# A nanobody against a YdhG-like domain, swap by swap

Our starting design is a 117-residue nanobody that lies across helices and nearby loops of its target, a YdhG-like domain-containing protein from Bacillota. The structures and binding effects we will see may be plausible, but all are computed and none is measured.

Here is the target: MTNFENPDIEKLFLNYEDPYRTSLLAIRELIFKTARQVTGVGKLTESLKWGQPTYSTLETKSGTPIRIDRFEEKYVAIFFNCQTVLIEQFRELFPERLMFSKNRAIVLDPLQELPVRELEFCLSAALIYHKNKGFFKNK

And here is the nanobody: QLQLVESGGGLVQAGGSLRLSCTASGSTQFMGWFRQGPGKEREFVAVIFVINGNTYYVDSVKGRFTISRDNAKNTLYLQMNSLKSEDTAVYYCAAVSSDPNDAESYWGKGTRVTVSS

Co-folded model of the target and the binder:
Amino acid sequence: MTNFENPDIEKLFLNYEDPYRTSLLAIRELIFKTARQVTGVGKLTESLKWGQPTYSTLETKSGTPIRIDRFEEKYVAIFFNCQTVLIEQFRELFPERLMFSKNRAIVLDPLQELPVRELEFCLSAALIYHKNKGFFKNK
Amino acid sequence: QLQLVESGGGLVQAGGSLRLSCTASGSTQFMGWFRQGPGKEREFVAVIFVINGNTYYVDSVKGRFTISRDNAKNTLYLQMNSLKSEDTAVYYCAAVSSDPNDAESYWGKGTRVTVSS
């Protein structure tokens, strides 16, 4: 489990109820694992934006911010900047394996195992979004 | 910088097979194949995450195409089976460098695949 540097963010995660807390902590750990595996990402900055845990590549500026939270009544979600082509691209690649909301979110059932393989791809794309010269961008 | 050289394209009848190759001049963290058909936008075909070997395919090629990599030769392959006329395209090798000072993507010049009926 990656340590929390900000106790307010740790408290936020502890205040989620299960199964949402367990799922969001697993997504958090996958975000950090992916950042360690992908060259050029560097240290992530964990912060809050509108009360939502946010993961940014402030030092390298390699990617676009990733946010996570509960979503609607029974889901959790991973949010991306809606001005990127990320969700459009992921929907084309994983139409059956992942659920999406509009052009901004991957939607996940916290009662099911995370689709780690697909999420690793999506998180990698976001974390180096600005460095990849179209490898992860469709256009 | 990272250089990518594709080979293996050609003319093949529908139902046939081809194997594309791409040799990279340096270390990579992602490699993949993209294609651009006549009058179409470039589209994703398949990617391999080099560190763990995970592969990802667009639905239209699943079960027919296989991406693989020979680490020792730094060479990416695309085995294309059961080819269809809609697979006709220029196929591009692409990679993301694993150099921590160069996390950029690089592209080959492409190799043409023509599938005739």
């Amino acid at each position: 489990m990656t340590n929390f540097e900000n106790p307010d963010i740790e408290k936020l995660f502890l205040n989620y109820e299960d199964p949402y807390r367990t799922s969001l902590l697993a997504i958090r750990e996958l975000i950090f694992k992916t950042a360690r595996q992908v060259t050029g990402v560097g240290k992530l900055t964990e912060s809050l934006k509108w009360g939502q845990p946010t993961y940014s590549t402030l030092e390298t500026k390699s990617g676009t911010p990733i946010r996570i939270d509960r979503f609607e009544e029974k889901y959790v979600a991973i949010f991306f900047n809606c001005q990127t082509v990320l969700i459009e691209q992921f929907r084309e690649l994983f139409p059956e394996r992942l659920m999406f909301s509009k052009n901004r979110a991957i939607v996940l059932d916290p009662l099911q195992e995370l689709p780690v393989r697909e999420l690793e791809f999506c998180l990698s794309a976001a974390l180096i979004y600005h460095k990849n010269k179209g490898f992860f961008k469709n256009k | 910088q990272l250089q990518l050289v594709e080979s293996g394209g050609g003319l093949v009848q529908a139902g046939g097979s081809l194997r594309l190759s791409c040799t990279a001049s340096g270390s990579t963290q992602f490699m993949g194949w993209f294609r651009q058909g006549p009058g179409k936008e470039r589209e994703f075909v398949a990617v391999i995450f080099v560190i763990n070997g995970n592969t990802y395919y667009v639905d239209s090629v699943k079960g027919r195409f296989t991406i693989s990599r020979d680490n020792a030769k730094n060479t990416l392959y695309l085995q294309m089976n059961s080819l269809k006329s809609e697979d006709t395209a220029v196929y591009y090798c692409a990679a993301v460098s694993s150099d921590p000072n160069d996390a950029e993507s690089y592209w080959g010049k492409g190799t043409r695949v023509t599938v005739s009926s």

We number each chain sequentially, without an antibody scheme. The binder's Phe30, Phe34, Val47, Ala94 and Val96 gather around target Phe135. Binder Tyr56 rests against target Phe94, Arg117 and Phe121, and joins Asn52 and Asn54 in hydrogen bonding to target Glu120. Each mutant is built on, and compared with, the best design so far, our baseline.

## Glu104Gln

Glu104Gln seems to matter little for predicted binding. Removing this charge from the binder's CDR3 loop breaks a salt bridge to target Lys133, while binder Trp107 picks up a contact with target Gly134. The bridge may be dispensable, or its loss offset. We keep the baseline.

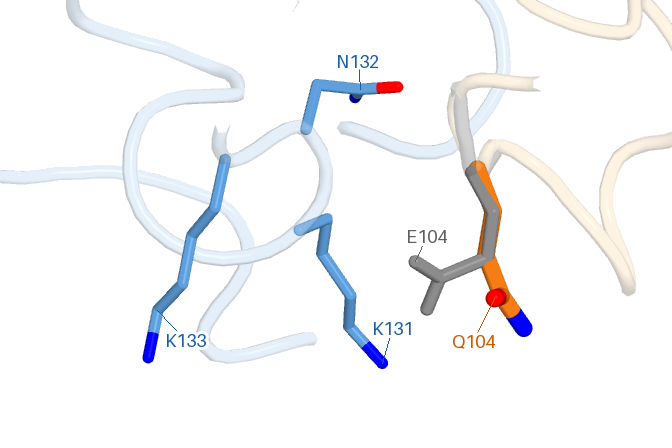
Glu104Gln beside target Lys131, Asn132 and Lys133, with the old side chain gray, the new one orange and target residues blue. In every panel, a dashed line is a polar contact in that particular model; some don't hold up in repeat predictions, and the text doesn't count them.

## Ala103Tyr

When Ala103Tyr enters the baseline, predicted binding declines. Alanine only grazes target Thr39, Gly40 and Lys131, whereas tyrosine leans on Lys131. But the neighboring salt bridge and a hydrogen bond to target Asn132 disappear, so the ring may be too bulky here.

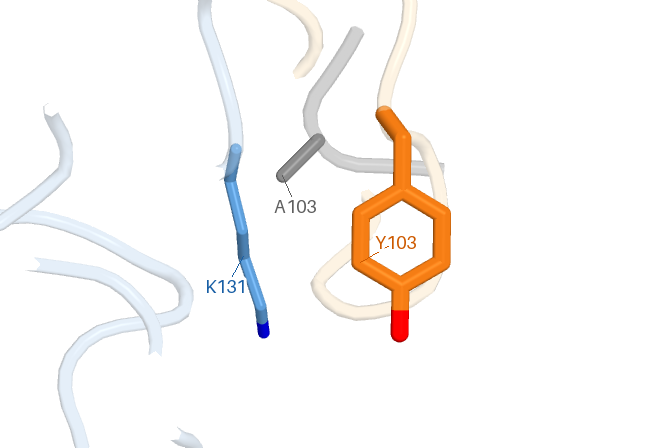
Ala103Tyr beside target Lys131, with the old binder laid onto the new pose.

## Met31Asp + Val96Leu

Once Met31Asp + Val96Leu is introduced, the modelled interaction stays about the same. Position 31 hardly reaches target Phe135 with either side chain. The longer leucine keeps Phe135 and adds target Asn132 and Phe136, but polar links to Lys133 and Asn132 are lost, perhaps cancelling the gain. Neither swap is kept.

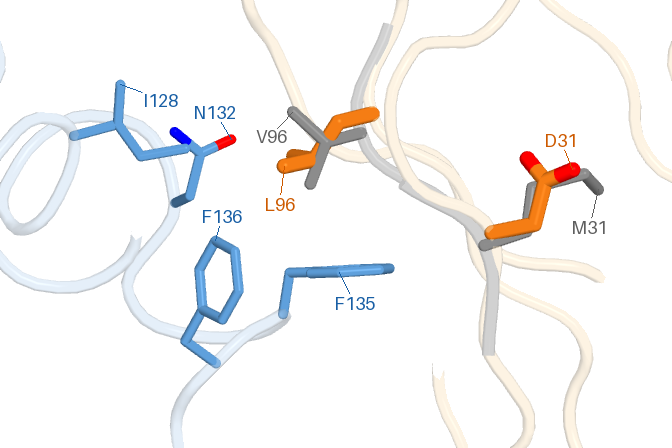
Met31Asp + Val96Leu with target Ile128, Asn132, Phe135 and Phe136.

## Phe30Leu + Tyr56Phe

Phe30Leu + Tyr56Phe seems to hurt predicted binding badly. We remove both the ring lying against target Ser124, Phe135 and Phe136 and the hydroxyl of a hydrogen-bonding tyrosine. No reliable pose emerges, and either loss could be responsible.

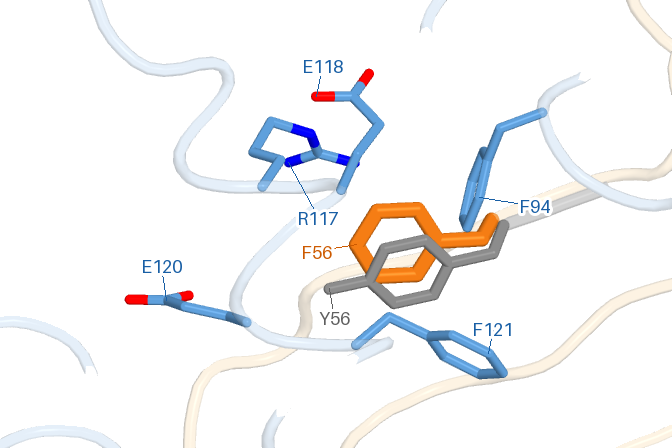
Tyr56Phe among target Phe94, Arg117, Glu120 and Phe121.

## Phe30Tyr

When we introduce Phe30Tyr alone, predicted binding falls sharply. One added hydroxyl leaves the binder's placement uncertain. Presumably the largely nonpolar site by target Phe135 and Phe136 lacks either room or a partner for it.

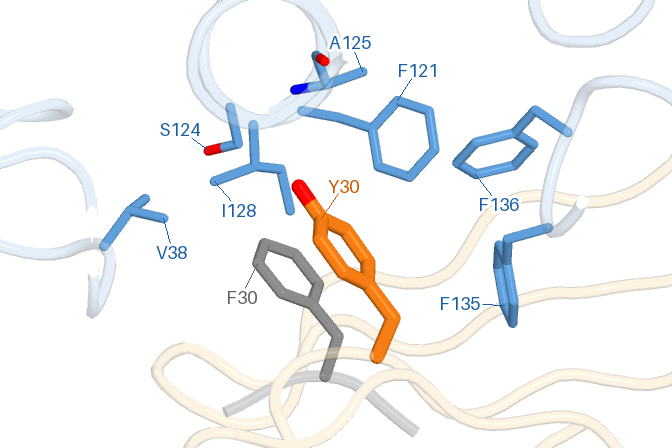
Phe30Tyr among target Val38, Ser124, Phe135 and Phe136.

## Asn52Leu + Tyr56Arg

Once Asn52Leu + Tyr56Arg is in, the computed interaction weakens greatly. Leucine cannot reproduce asparagine's hydrogen bond to target Glu120, and arginine replaces an aromatic ring with a positive charge beside target Arg117. Both could hurt, though we have no trustworthy pose to check.

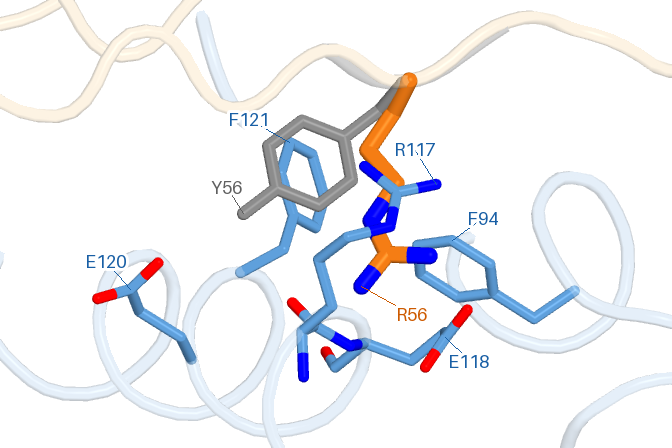
Tyr56Arg laid onto the earlier pose, near target Phe94, Arg117 and Glu120.

## Phe30Ile + Phe49Asn

Phe30Ile + Phe49Asn appears very damaging to predicted binding. Two rings go, one from beside target Phe135 and Phe136, the other from against Glu120, and the binder finds no convincing position. Lost packing is a reasonable guess, but we cannot divide the blame.

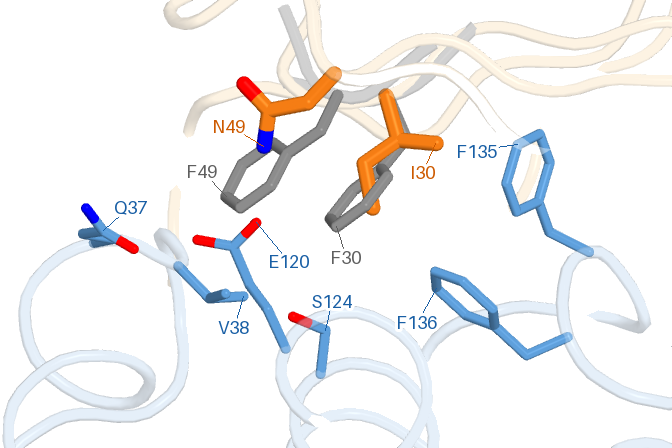
Phe30Ile + Phe49Asn laid onto the earlier pose, near target Glu120, Phe135 and Phe136.

## Tyr56Trp + Glu104Thr

When Tyr56Trp + Glu104Thr goes into the baseline, predicted binding improves. Tryptophan retains tyrosine's packing and its hydrogen bond to the backbone of target Arg117, and now presses against Glu120 instead of hydrogen bonding to it. Threonine trades the salt bridge with target Lys133 for simple packing. The broader ring may cover this helical surface better, although neither swap is isolated. We carry both forward.

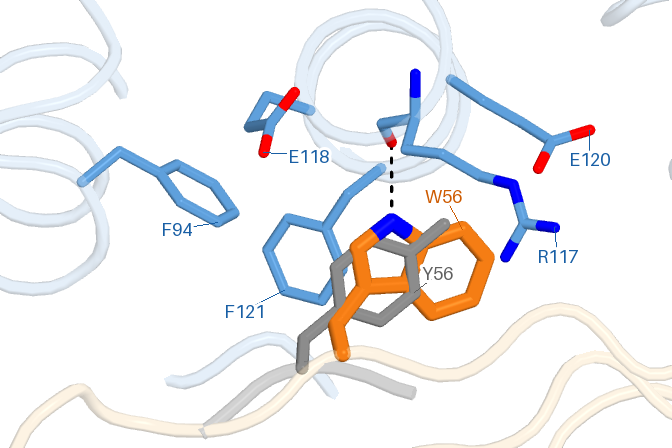
Tyr56Trp among target Phe94, Arg117, Glu120 and Phe121.

## Ala103Val

Once Ala103Val is added, the modelled interaction strengthens. Where alanine scarcely reaches, valine nestles against target Gly40, Ile128 and Lys131, and its backbone hydrogen bonds to Asn132. A compact, branched hydrophobe apparently fills a space that suits tyrosine poorly. Valine joins the baseline.

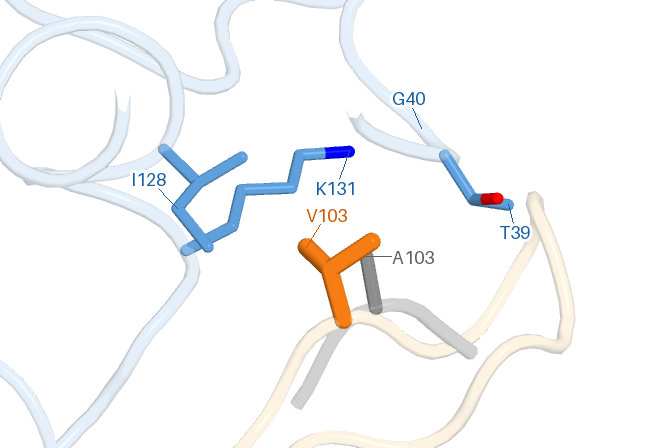
Ala103Val with target Thr39, Gly40, Ile128 and Lys131.

## Val96Leu + Ser105Ala

Val96Leu + Ser105Ala seems to help predicted binding. Position 96 shifts its packing from target Phe135 to Asn132, and position 105 eases off Phe135. Elsewhere, binder Phe44 gains a backbone-to-backbone hydrogen bond with target Asn138, and binder Asp59 no longer sits close to the like-charged target Glu96.

Since leucine brought no net gain in its earlier pairing, the benefit may lie in this wider adjustment. We keep both swaps, crediting neither alone.

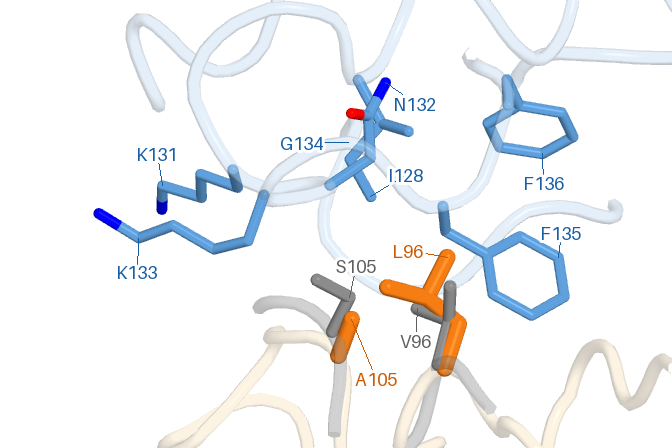
Val96Leu + Ser105Ala beside target Lys131, Asn132, Lys133 and Phe135.

## Asn54Phe + Leu96Ala

When we make Asn54Phe + Leu96Ala, predicted binding drops steeply. Phenylalanine cannot supply asparagine's hydrogen bond to target Glu120, and alanine probably falls short of target Asn132, which leucine touches. With the pose unresolved, both explanations remain tentative.

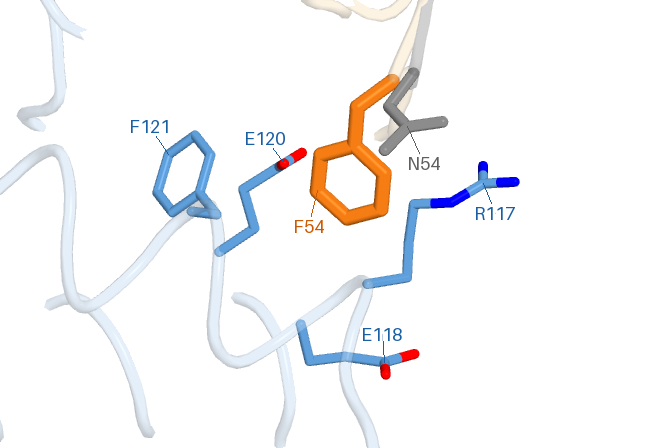
Asn54Phe laid onto the earlier pose, near target Arg117, Glu118, Glu120 and Phe121.

## Trp56Arg

Once Trp56Arg is introduced, the computed interaction becomes far weaker. No dependable pose remains, and this time position 56 alone is responsible. Arginine might look like a partner for target Glu120, but the surface formed with Phe94, Arg117 and Phe121 seems to prefer a broad, uncharged ring.

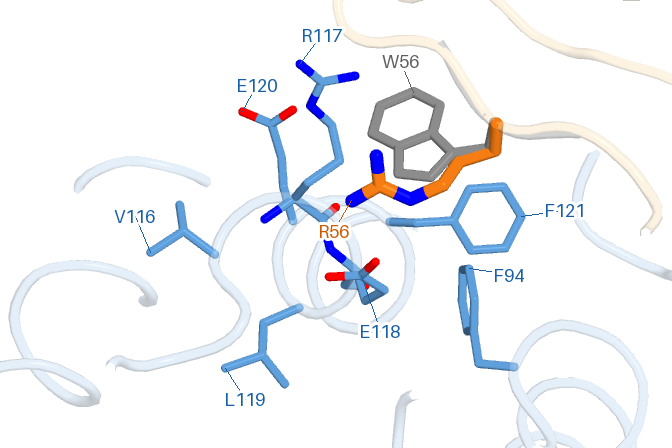
Trp56Arg laid onto the earlier pose, near target Phe94, Arg117, Glu120 and Phe121.

## Val47Pro

Val47Pro seems to hurt predicted binding. This framework valine sits against target Phe135, whereas proline merely brushes Phe121 in a different pose. Proline lacks a backbone amide hydrogen and may distort the strand supporting this face of the binder.

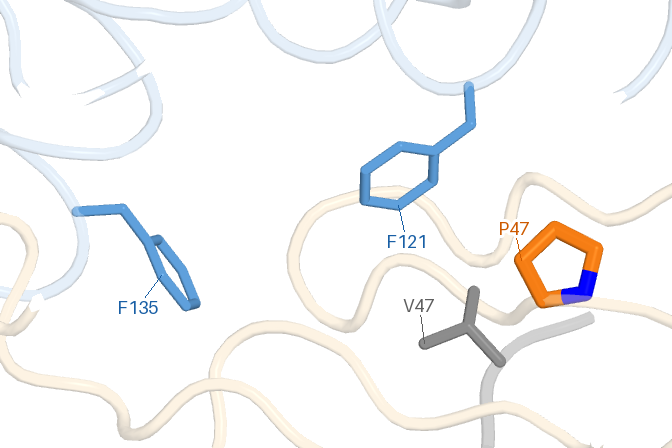
Val47Pro with target Phe121 and Phe135.

## Trp56Asn + Val103His

When Trp56Asn + Val103His is introduced, predicted binding declines severely. Asparagine only skims the helix that tryptophan covers. The binder docks differently, with position 103 leaving target Thr39, Ile128 and Lys131 for Val85. Making two packing residues more polar may remove what holds the original orientation.

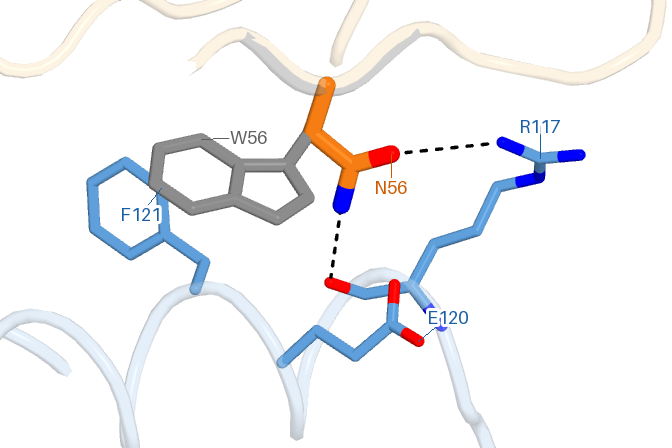
Trp56Asn near target Arg117, Glu120 and Phe121, with the old binder laid onto the new pose.

## Ala105Tyr

Once Ala105Tyr is in place, the modelled interaction weakens drastically. Alanine lies lightly against the target loop from Lys131 to Phe135, and with tyrosine the binder cannot be placed reliably. Crowding is a likely reason, since light contact need not mean spare room.

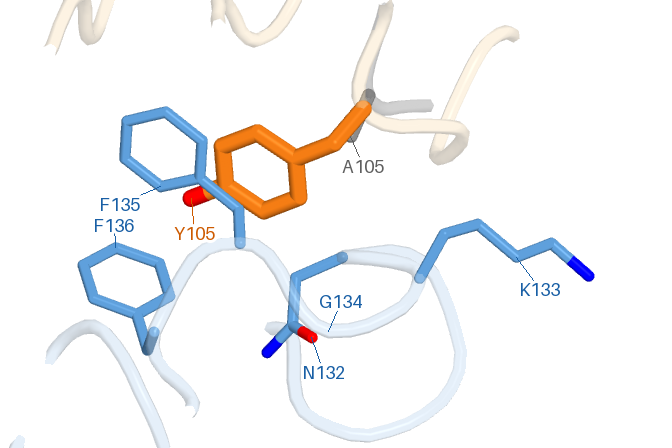
Ala105Tyr laid onto the earlier pose, beside target Asn132 through Phe136.

## Pro100His + Val103Tyr

Pro100His + Val103Tyr seems to cost a great deal of predicted binding. Histidine largely gives up proline's contact with target Thr39. Tyrosine touches target Gly40 and Lys131 but loses valine's hold on Thr39 and Ile128. That echoes the earlier tyrosine here, though removing proline may also loosen the binder's loop.

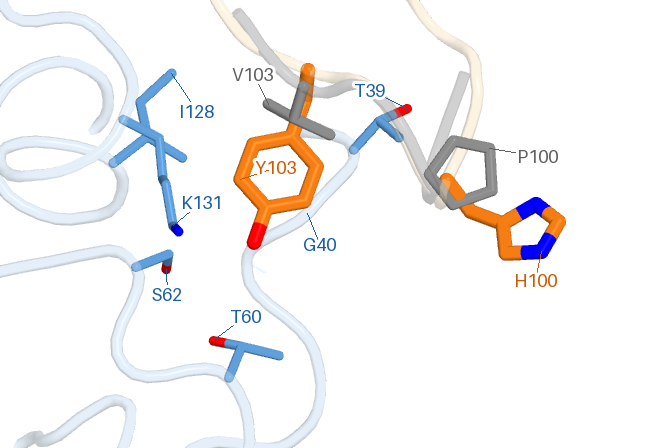
Pro100His + Val103Tyr with target Thr39, Gly40, Ile128 and Lys131.

## Val103Ser + Thr104Gly

When Val103Ser + Thr104Gly enters the baseline, predicted binding declines. Of valine's target partners, serine keeps only Lys131, and the backbone bond to target Asn138 also goes. Threonine makes little contact in this baseline, so any harm from glycine may come through added flexibility.

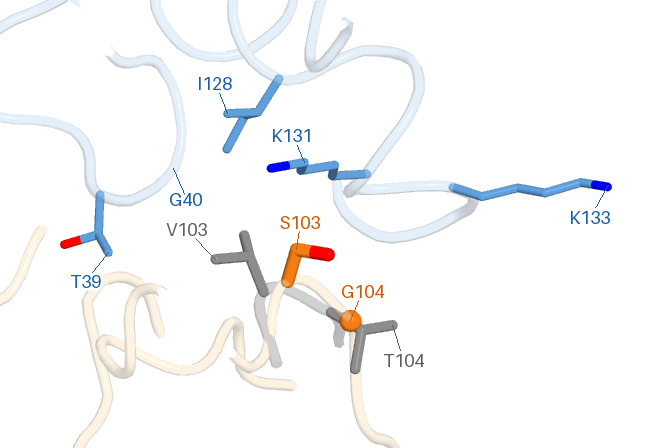
Val103Ser + Thr104Gly with target Thr39, Ile128, Lys131 and Lys133.

## Asn54Ser + Val103Thr

Once Asn54Ser + Val103Thr is introduced, the computed interaction weakens sharply. The pose shifts, and binder positions 52 and 54 both lose their hydrogen bonds to target Glu120. Threonine, despite its valine-like shape, loses target Thr39 and Ile128. Serine may be too short, threonine too polar, or both.

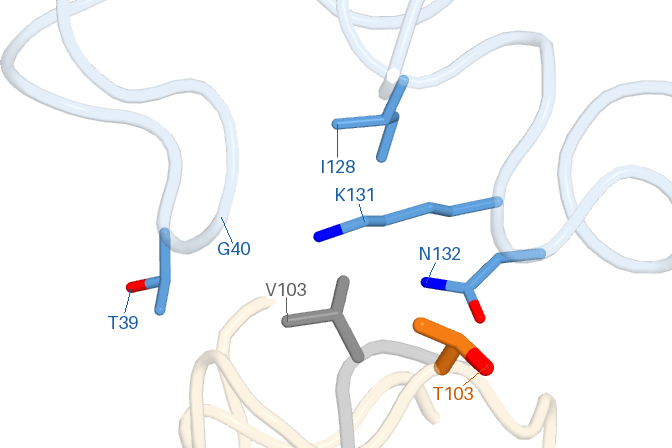
Val103Thr with target Thr39, Gly40, Ile128 and Lys131.

## Tyr56Trp + Val96Leu + Ala103Val + Glu104Thr + Ser105Ala

These retained swaps give our best design overall, with a confidently modelled interface and far better predicted binding than the start.

Its sequence is: QLQLVESGGGLVQAGGSLRLSCTASGSTQFMGWFRQGPGKEREFVAVIFVINGNTWYVDSVKGRFTISRDNAKNTLYLQMNSLKSEDTAVYYCAALSSDPNDVTAYWGKGTRVTVSS

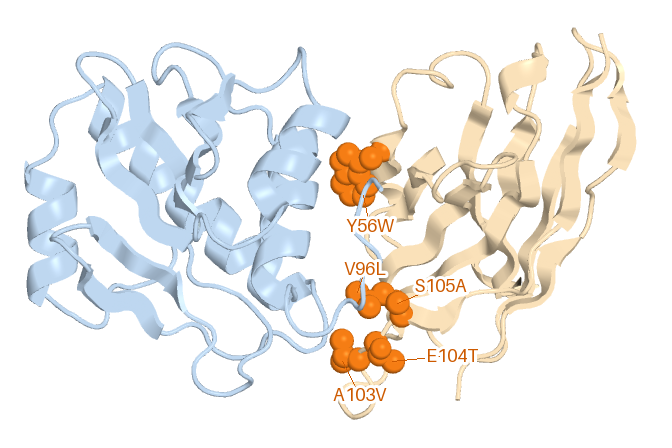
The whole final complex, with the target pale blue, the binder pale orange and the changed side chains as orange spheres.

So what does this target want? Around its Phe135, the predictions favor a nonpolar binder surface, with phenylalanine at 30 and valine at 47. Against its Arg117, Glu120 and Phe121, they favor a broad aromatic at 56, tryptophan in our best design, beside hydrogen-bonding asparagines at 52 and 54, though we only see those two changed in paired swaps.

Near target Ile128 and Lys131, they favor a compact hydrophobe at binder position 103, where valine gives the one gain traceable to a single swap. Leu96 and Ala105 are favored together, and position 104 does not appear to need a charge.

The predictions steer us away from tyrosine at 30, proline at 47, arginine at 56, bulky rings at 103 or 105 and, less certainly, polar side chains at 103.